Researcher: The target is a DUF397 domain-containing protein from Microbispora: MAGRPTFSDATWRRACGGGNCVEVAFQDGRVGVRDGKQGDDSPVLAFTAEEWRAFLQEAKTGAFDPS

The starting antibody Fv, numbered sequentially along each chain (heavy, HC; light, LC), is: VH: EVQLVESGGGLVQPGGSLRLSCAASGFTISDYAIHWVRQAPGKGLEWVGLIYADDGTTIYDPKFQDRATISADNSKNTAYLQMNSLRAEDTAVYYCAREDFFYLDYWGQGTLVTVSS VL: DIQMTQSPSSLSASVGDRVTITCRASRDIFGILNWYQQKPGKAPKVLIYYADALEEGVPSRFSGSGSGTDYTLTISSLQPEDFATYYCLQDVDSRATFGQGTKVEIK

Computed backbone of the complex, before any changes:
Amino acid sequence: MAGRPTFSDATWRRACGGGNCVEVAFQDGRVGVRDGKQGDDSPVLAFTAEEWRAFLQEAKTGAFDPS
Amino acid sequence: EVQLVESGGGLVQPGGSLRLSCAASGFTISDYAIHWVRQAPGKGLEWVGLIYADDGTTIYDPKFQDRATISADNSKNTAYLQMNSLRAEDTAVYYCAREDFFYLDYWGQGTLVTVSS
Amino acid sequence: DIQMTQSPSSLSASVGDRVTITCRASRDIFGILNWYQQKPGKAPKVLIYYADALEEGVPSRFSGSGSGTDYTLTISSLQPEDFATYYCLQDVDSRATFGQGTKVEIK
Repeated sequence: MAGRPTFSDATWRRACGGGNCVEVAFQDGRVGVRDGKQGDDSPVLAFTAEEWRAFLQEAKTGAFDPS
Repeated sequence: EVQLVESGGGLVQPGGSLRLSCAASGFTISDYAIHWVRQAPGKGLEWVGLIYADDGTTIYDPKFQDRATISADNSKNTAYLQMNSLRAEDTAVYYCAREDFFYLDYWGQGTLVTVSS
Repeated sequence: DIQMTQSPSSLSASVGDRVTITCRASRDIFGILNWYQQKPGKAPKVLIYYADALEEGVPSRFSGSGSGTDYTLTISSLQPEDFATYYCLQDVDSRATFGQGTKVEIK
């Protein structure tokens, strides 16, 4: 496995306008998602660029919408 | 329906100031980022900055940082752009737009600011 | 800062033509590339988001593709209402950075 992503020194942006919003970082070909409330103390959910594009594709189709 | 309406444009003299409003309806602005984008006549789109209305956090293009202020009044569901020290090159249509998860999905119709002596 | 370079700056085409517009980012933007159409006197309107997703109500003759730094908008059979200016936009870093625009004109 090409090294586990660390997101050290990553720039985290808010992914929505709310104060308890997730934060997303893009670094070294990887995407990290974390709890914005916890910041640097948050666990990071890491995606490869391919996994990220697949996630966006499924979100486009409504696959993750609640019923 | 989601709607954004800009107002407050008009004729201003060089060196003057003005305050633009972005009134939102159909959604709560504190759940989104609100962007300001301008377009000079015959030119392309230019990003000015944004606000996260929930806590007032702002980000600006460095070009505007010294003379632009973006703010919000959540009780009025309205964002604002204050521009100072206006110059002729600030003549533009000013748009506000809502960001929903990495794209600007709704735009206002724009308000024209004309700076001339 | 991420710079967006859009080409061509303008093109002339006839109804029924296939039109291709390209956008290059100065670094990887992870598929977060959106396409907007603007007609004179009107606000921009989103056509494509996340590189290749059609916004609701957008005709299927519009399509987007690309990854990494290179992205393309295609109009498969140009219609009279498609004569407009097109912009790409990246939104990876909260700074909505636009390409310079492509004006599509009647030949």

Modeller: All structures and effects here come from comparing computed predictions, not from measurement.

Researcher: What happens with LC Tyr50 to Met and LC Ala53 to Tyr?

Modeller: The pair is predicted to weaken binding. Met keeps the old packing on target Leu56 and Lys60, while the new Tyr trades Lys60 for a hydrogen bond to target Gln57. Losses elsewhere may outweigh that, including the salt bridge from HC Asp54 to target Arg14. The starting design remains the incumbent.

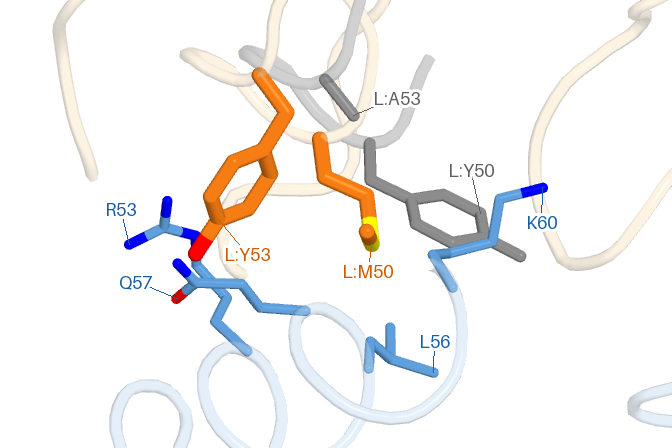
LC Tyr50 to Met and Ala53 to Tyr near target Leu56, Gln57 and Lys60, with old side chains gray, new ones orange and target residues blue. Each close-up shows one of several predicted models, with close polar atoms joined by dashes; the text follows the consensus of the predictions, so the two can differ.

Researcher: And LC Tyr50 to Ile with LC Asp52 to Ser?

Modeller: This is predicted to be deleterious and is dropped. Ile packs along the target helix at Arg53, Leu56 and Gln57 but leaves Lys60. Ser hydrogen-bonds to Gln57 yet, being uncharged, cannot replace Asp's salt bridges to Arg53 and Lys60.

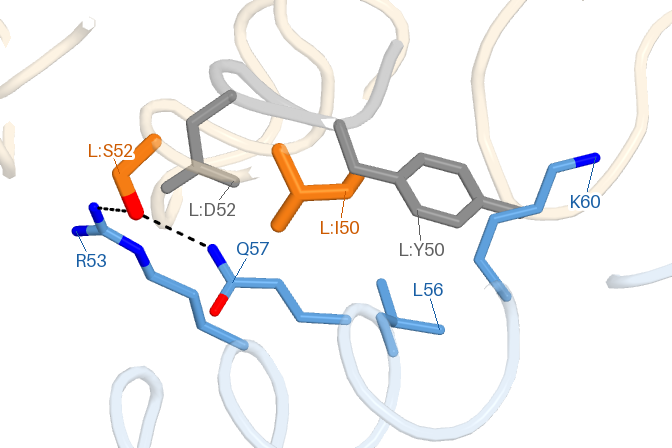
LC Tyr50 to Ile and Asp52 to Ser beside target Arg53, Gln57 and Lys60.

Researcher: What about HC Tyr32 to Trp and HC Tyr52 to Leu?

Modeller: Together they are predicted to strengthen binding, making this the incumbent. Tyr32 only grazes target Gly17, whereas Trp packs on Gly17 and Gly18, and neighboring HC Asp31 shifts its backbone hydrogen bonding toward target Gly19. Glycines leave backbone exposed, which plausibly suits a broad ring. Leu preserves the packing on target Arg14.

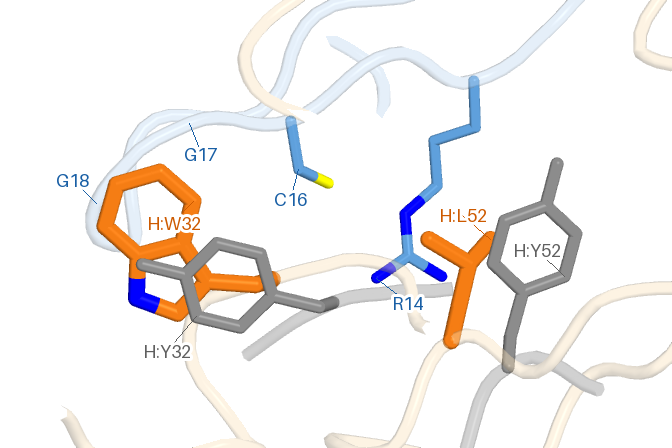
HC Tyr32 to Trp and Tyr52 to Leu with target Arg14, Gly17 and Gly18.

Researcher: How do LC Tyr49 to Lys and LC Asp52 to Gln fare?

Modeller: They are predicted to be strongly deleterious, and the incumbent stands. In it, Tyr49 rests against target Lys60 and Asp52 pairs with target Arg53. The variant has no reliable pose, so I can only suspect that adding positive charge and removing negative charge suits this basic patch poorly.

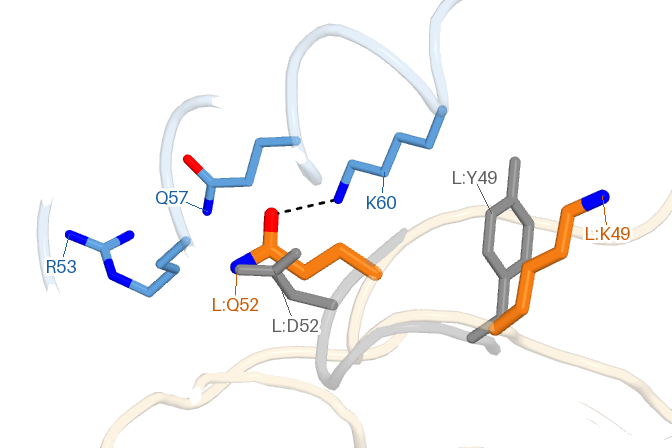
LC Tyr49 to Lys and Asp52 to Gln with target Arg53, Gln57 and Lys60.

Researcher: Suppose we take HC Leu52 to Tyr and HC Glu99 to Asp?

Modeller: Predicted binding weakens sharply, so neither is kept. Tyr adds hydrogen bonds to target Arg13 and Arg14, and Asp retains the Arg13 salt bridge. However, the pose shifts and HC Asp31 loses its backbone bonds to target Gly18 and Gly19. The shorter acid may pull the binder out of position.

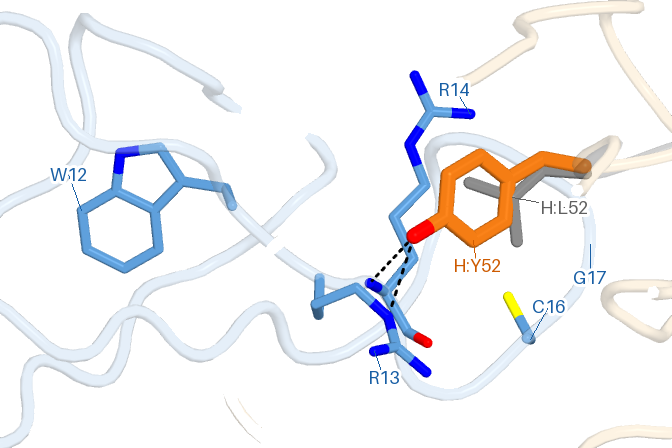
HC Leu52 to Tyr near target Arg13, Arg14 and Gly17, with the old binder laid onto the new pose.

Researcher: And LC Ala53 to Thr with LC Val92 to Tyr?

Modeller: This design is predicted to be much worse and is set aside. Thr, like Ala, hardly reaches target Gln57, and Tyr repeats Val's contacts with target Arg13 and Phe26. HC Asp31 again loses its backbone bonds to the glycine loop, which these local contacts do not explain.

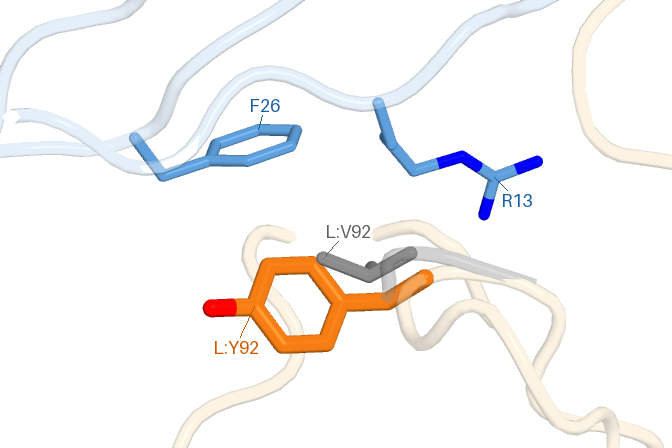
LC Val92 to Tyr beside target Arg13 and Phe26.

Researcher: What do HC Trp32 to Tyr and HC Phe102 to Leu do?

Modeller: They are predicted to weaken binding greatly, so Trp and Phe stay. Phe102, in CDR-H3, spans target Arg13, Ala15, Val24, Phe26 and Trp52; Leu misses Val24 and Phe26. Tyr32 merely brushes the glycine loop. Both smaller side chains cover less surface, and either could be responsible.

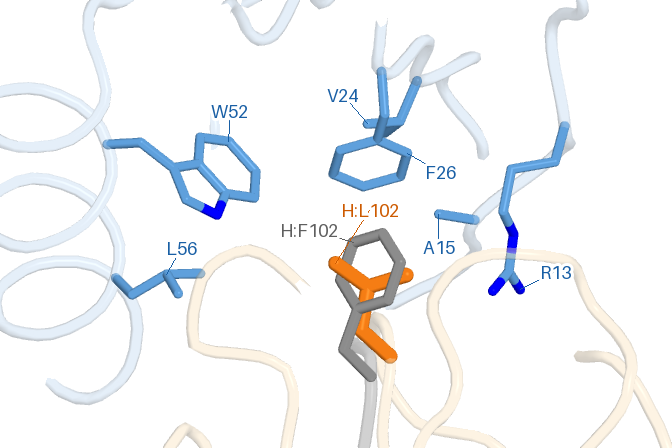
HC Phe102 to Leu among target Ala15, Val24, Phe26 and Trp52.

Researcher: Then HC Asp31 to Lys with HC Phe102 to Tyr?

Modeller: The predicted effect is severely deleterious, and both are discarded. Lys still touches target Gly19 but lacks Asp's backbone bonds to the loop. Tyr gains target Leu56 while leaving Arg13 and Val24, perhaps because its hydroxyl fits this largely nonpolar surface poorly.

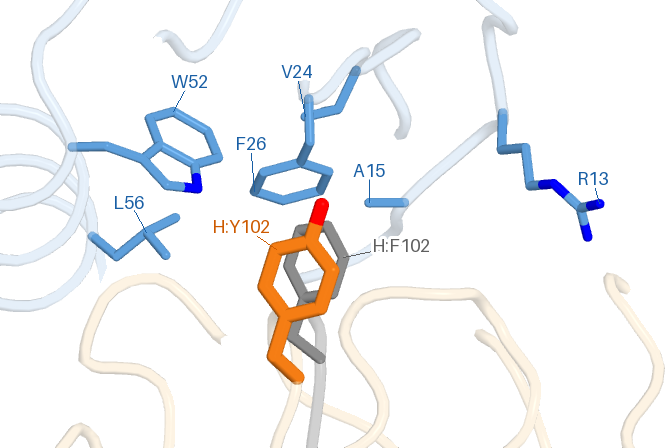
HC Phe102 to Tyr among target Arg13, Val24, Trp52 and Leu56.

Researcher: How about HC Asp100 to Thr and LC Tyr49 to Gln?

Modeller: Binding is predicted to weaken drastically, leaving the incumbent in place. Asp100 only skims target Cys16 and Gly17, and Tyr49 packs on target Lys60. With no trustworthy pose for the variant, contacts cannot explain the result.

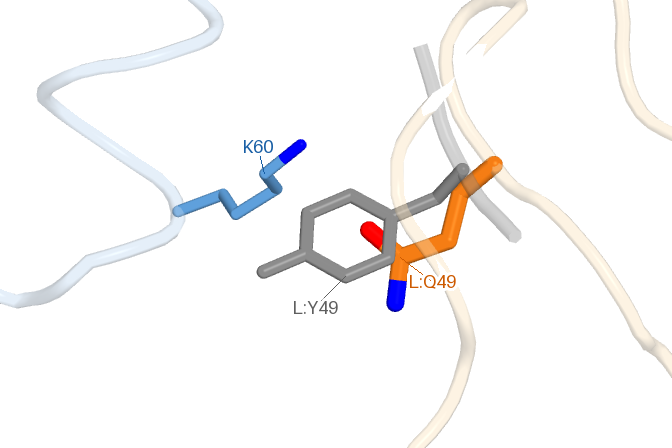
LC Tyr49 to Gln beside target Lys60.

Researcher: What of LC Tyr49 to Ser and LC Asp91 to Met?

Modeller: These are predicted to be beneficial, and both enter the incumbent. Ser gives up most of the contact with target Lys60, but LC Tyr50 now packs there and LC Glu55 forms a salt bridge, possibly using the freed room. Met keeps the backbone bond to target Arg13 without Asp's salt bridge, so that charge pair appears dispensable here.

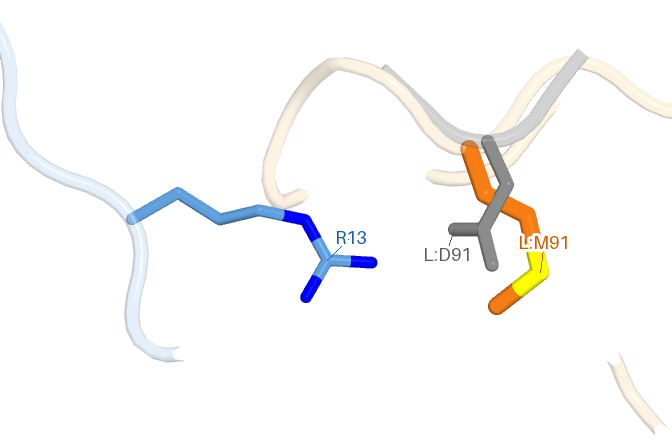
LC Asp91 to Met beside target Arg13.

Researcher: And HC Tyr103 to Ser with LC Phe30 to Ile?

Modeller: A large predicted weakening rules them out. Ser loses Tyr's hydrogen bond to target Lys60, probably for lack of reach. Ile keeps target Phe26 and gains Ala49, but gives up Phe's packing on Gly29 and Val31 and the backbone bond with Trp52.

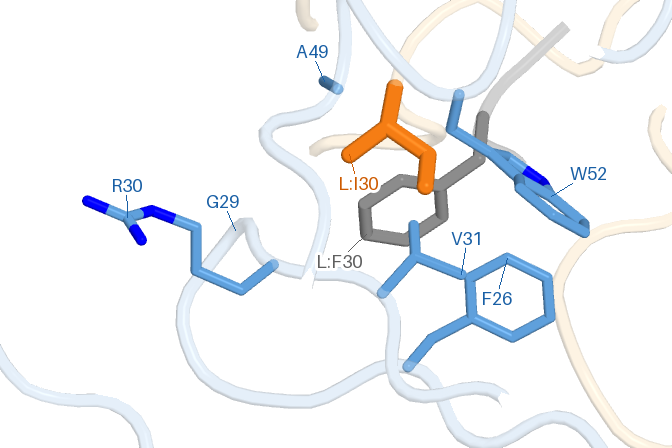
LC Phe30 to Ile among target Phe26, Gly29, Val31, Ala49 and Trp52.

Researcher: What about HC Leu52 to Asn and LC Asp93 to Glu?

Modeller: The pair is predicted to be neutral and is not adopted. Asn packs on target Arg14 as Leu does. Glu keeps Asp's hydrogen bond to target Arg13, which runs through the backbone and so may depend little on the side chain.

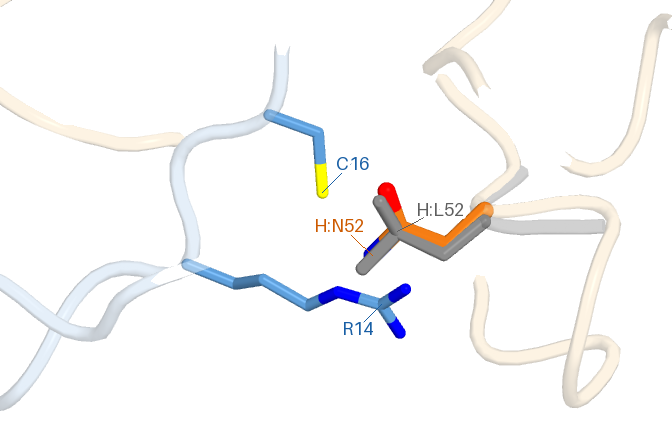
HC Leu52 to Asn near target Arg14 and Cys16.

Researcher: How does LC Gly31 to Tyr with LC Val92 to Lys compare?

Modeller: It is predicted to strengthen binding and becomes the incumbent. Gly scarcely meets target Arg53, whereas Tyr packs against it and hydrogen-bonds to target Glu50. Lys retains the packing on target Phe26 and adds a backbone bond to Arg13. Filling the space at position 31 is an appealing explanation, though neither mutation appears alone.

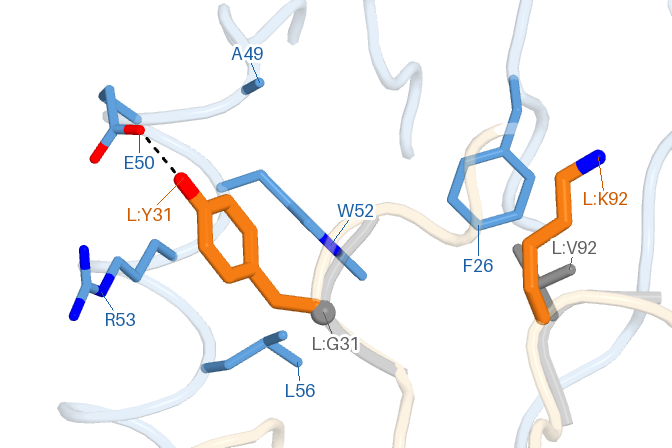
LC Gly31 to Tyr and Val92 to Lys with target Phe26, Glu50 and Arg53.

Researcher: And LC Phe30 to Met with LC Ile32 to Tyr?

Modeller: They are predicted to be highly deleterious and are not retained. Met, like Ile earlier, reaches target Ala49 but loses Val31 and the backbone bond with Trp52, suggesting that Phe's ring fits better. Tyr keeps Ile's packing on target Phe26 and Trp52 and adds a hydrogen bond to Trp52, but HC Tyr103 loses its bond to target Lys60.

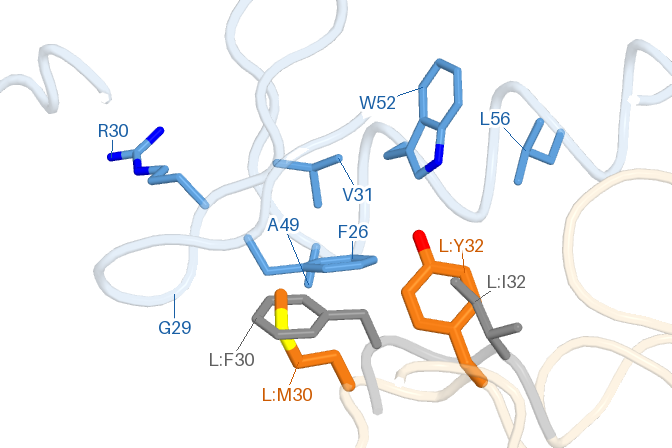
LC Phe30 to Met and Ile32 to Tyr around target Phe26, Val31 and Trp52.

Researcher: What follows from HC Asp31 to Tyr and LC Phe30 to Arg?

Modeller: Predicted binding falls steeply, so the incumbent holds. No dependable pose emerges. Asp31 normally lies against the target's glycine loop and Phe30 against a nonpolar patch, where a charged Arg would plausibly be unwelcome.

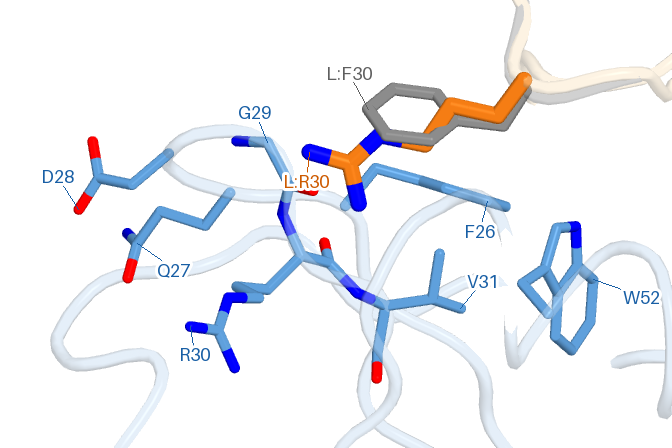
LC Phe30 to Arg near target Phe26, Gly29 and Val31, with the variant laid onto the earlier design's pose.

Researcher: And HC Leu52 to Tyr with HC Phe101 to Tyr?

Modeller: The prediction is neutral, and the incumbent is unchanged. Tyr52 keeps the packing on target Arg14 and bonds to its backbone. Tyr101 leaves target Val22, Trp52, Phe55 and Leu56 for Phe64 and hydrogen bonds to the backbone of Gly17 and Asn20. The gains and losses may cancel.

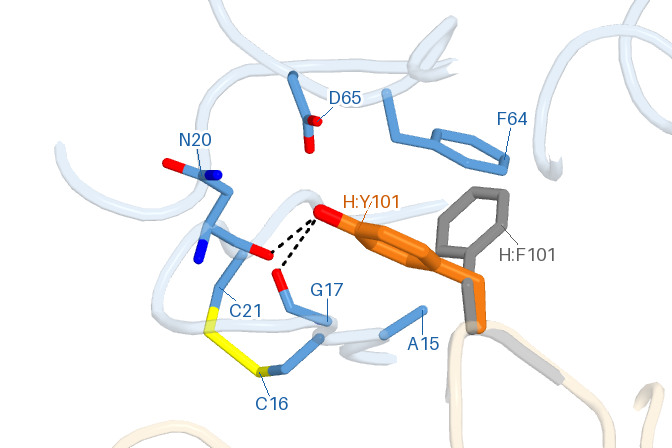
HC Phe101 to Tyr near target Cys16, Gly17, Asn20 and Phe64.

Researcher: Which design is best overall?

Modeller: The one combining HC Trp32 and Leu52 with LC Tyr31, Ser49, Met91 and Lys92. It has a confidently modelled interface and is predicted to bind far better than the start: VH: EVQLVESGGGLVQPGGSLRLSCAASGFTISDWAIHWVRQAPGKGLEWVGLILADDGTTIYDPKFQDRATISADNSKNTAYLQMNSLRAEDTAVYYCAREDFFYLDYWGQGTLVTVSS VL: DIQMTQSPSSLSASVGDRVTITCRASRDIFYILNWYQQKPGKAPKVLISYADALEEGVPSRFSGSGSGTDYTLTISSLQPEDFATYYCLQMKDSRATFGQGTKVEIK

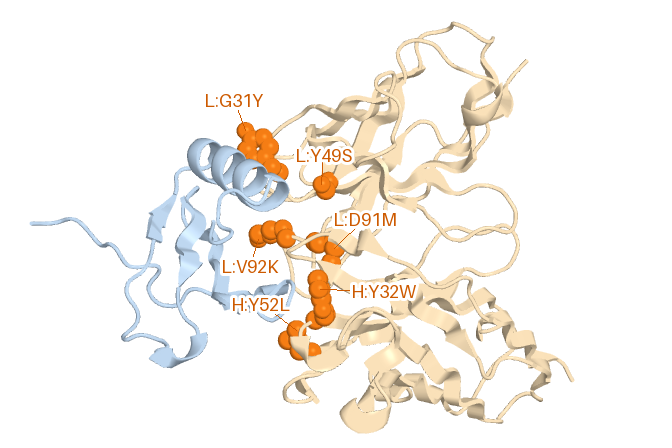
The final complex, with the target pale blue, the binder pale orange and side chains that differ from the start as orange spheres.

Researcher: What does this target want from a binder?

Modeller: The predictions favor an aromatic core, with HC Phe101, HC Phe102 and LC Phe30 covering the nonpolar surface around target Ala15, Phe26, Val31 and Trp52. They favor HC Trp32 and Asp31 along the glycine loop, and LC Tyr31 against target Glu50 and Arg53. Acids meet the basic residues: HC Asp54 and Asp55 at target Arg14, HC Glu99 at Arg13, LC Asp52 at Arg53, and LC Glu55 at Lys60, helped by HC Tyr103, LC Tyr50 and a small LC Ser49. HC position 52 seems tolerant.

They disfavor designs that replace LC Phe30 or HC Phe102, remove the charge of LC Asp52, or loosen HC Asp31's hold on the loop. Because every mutation comes paired with another, each preference at a single position remains an inference.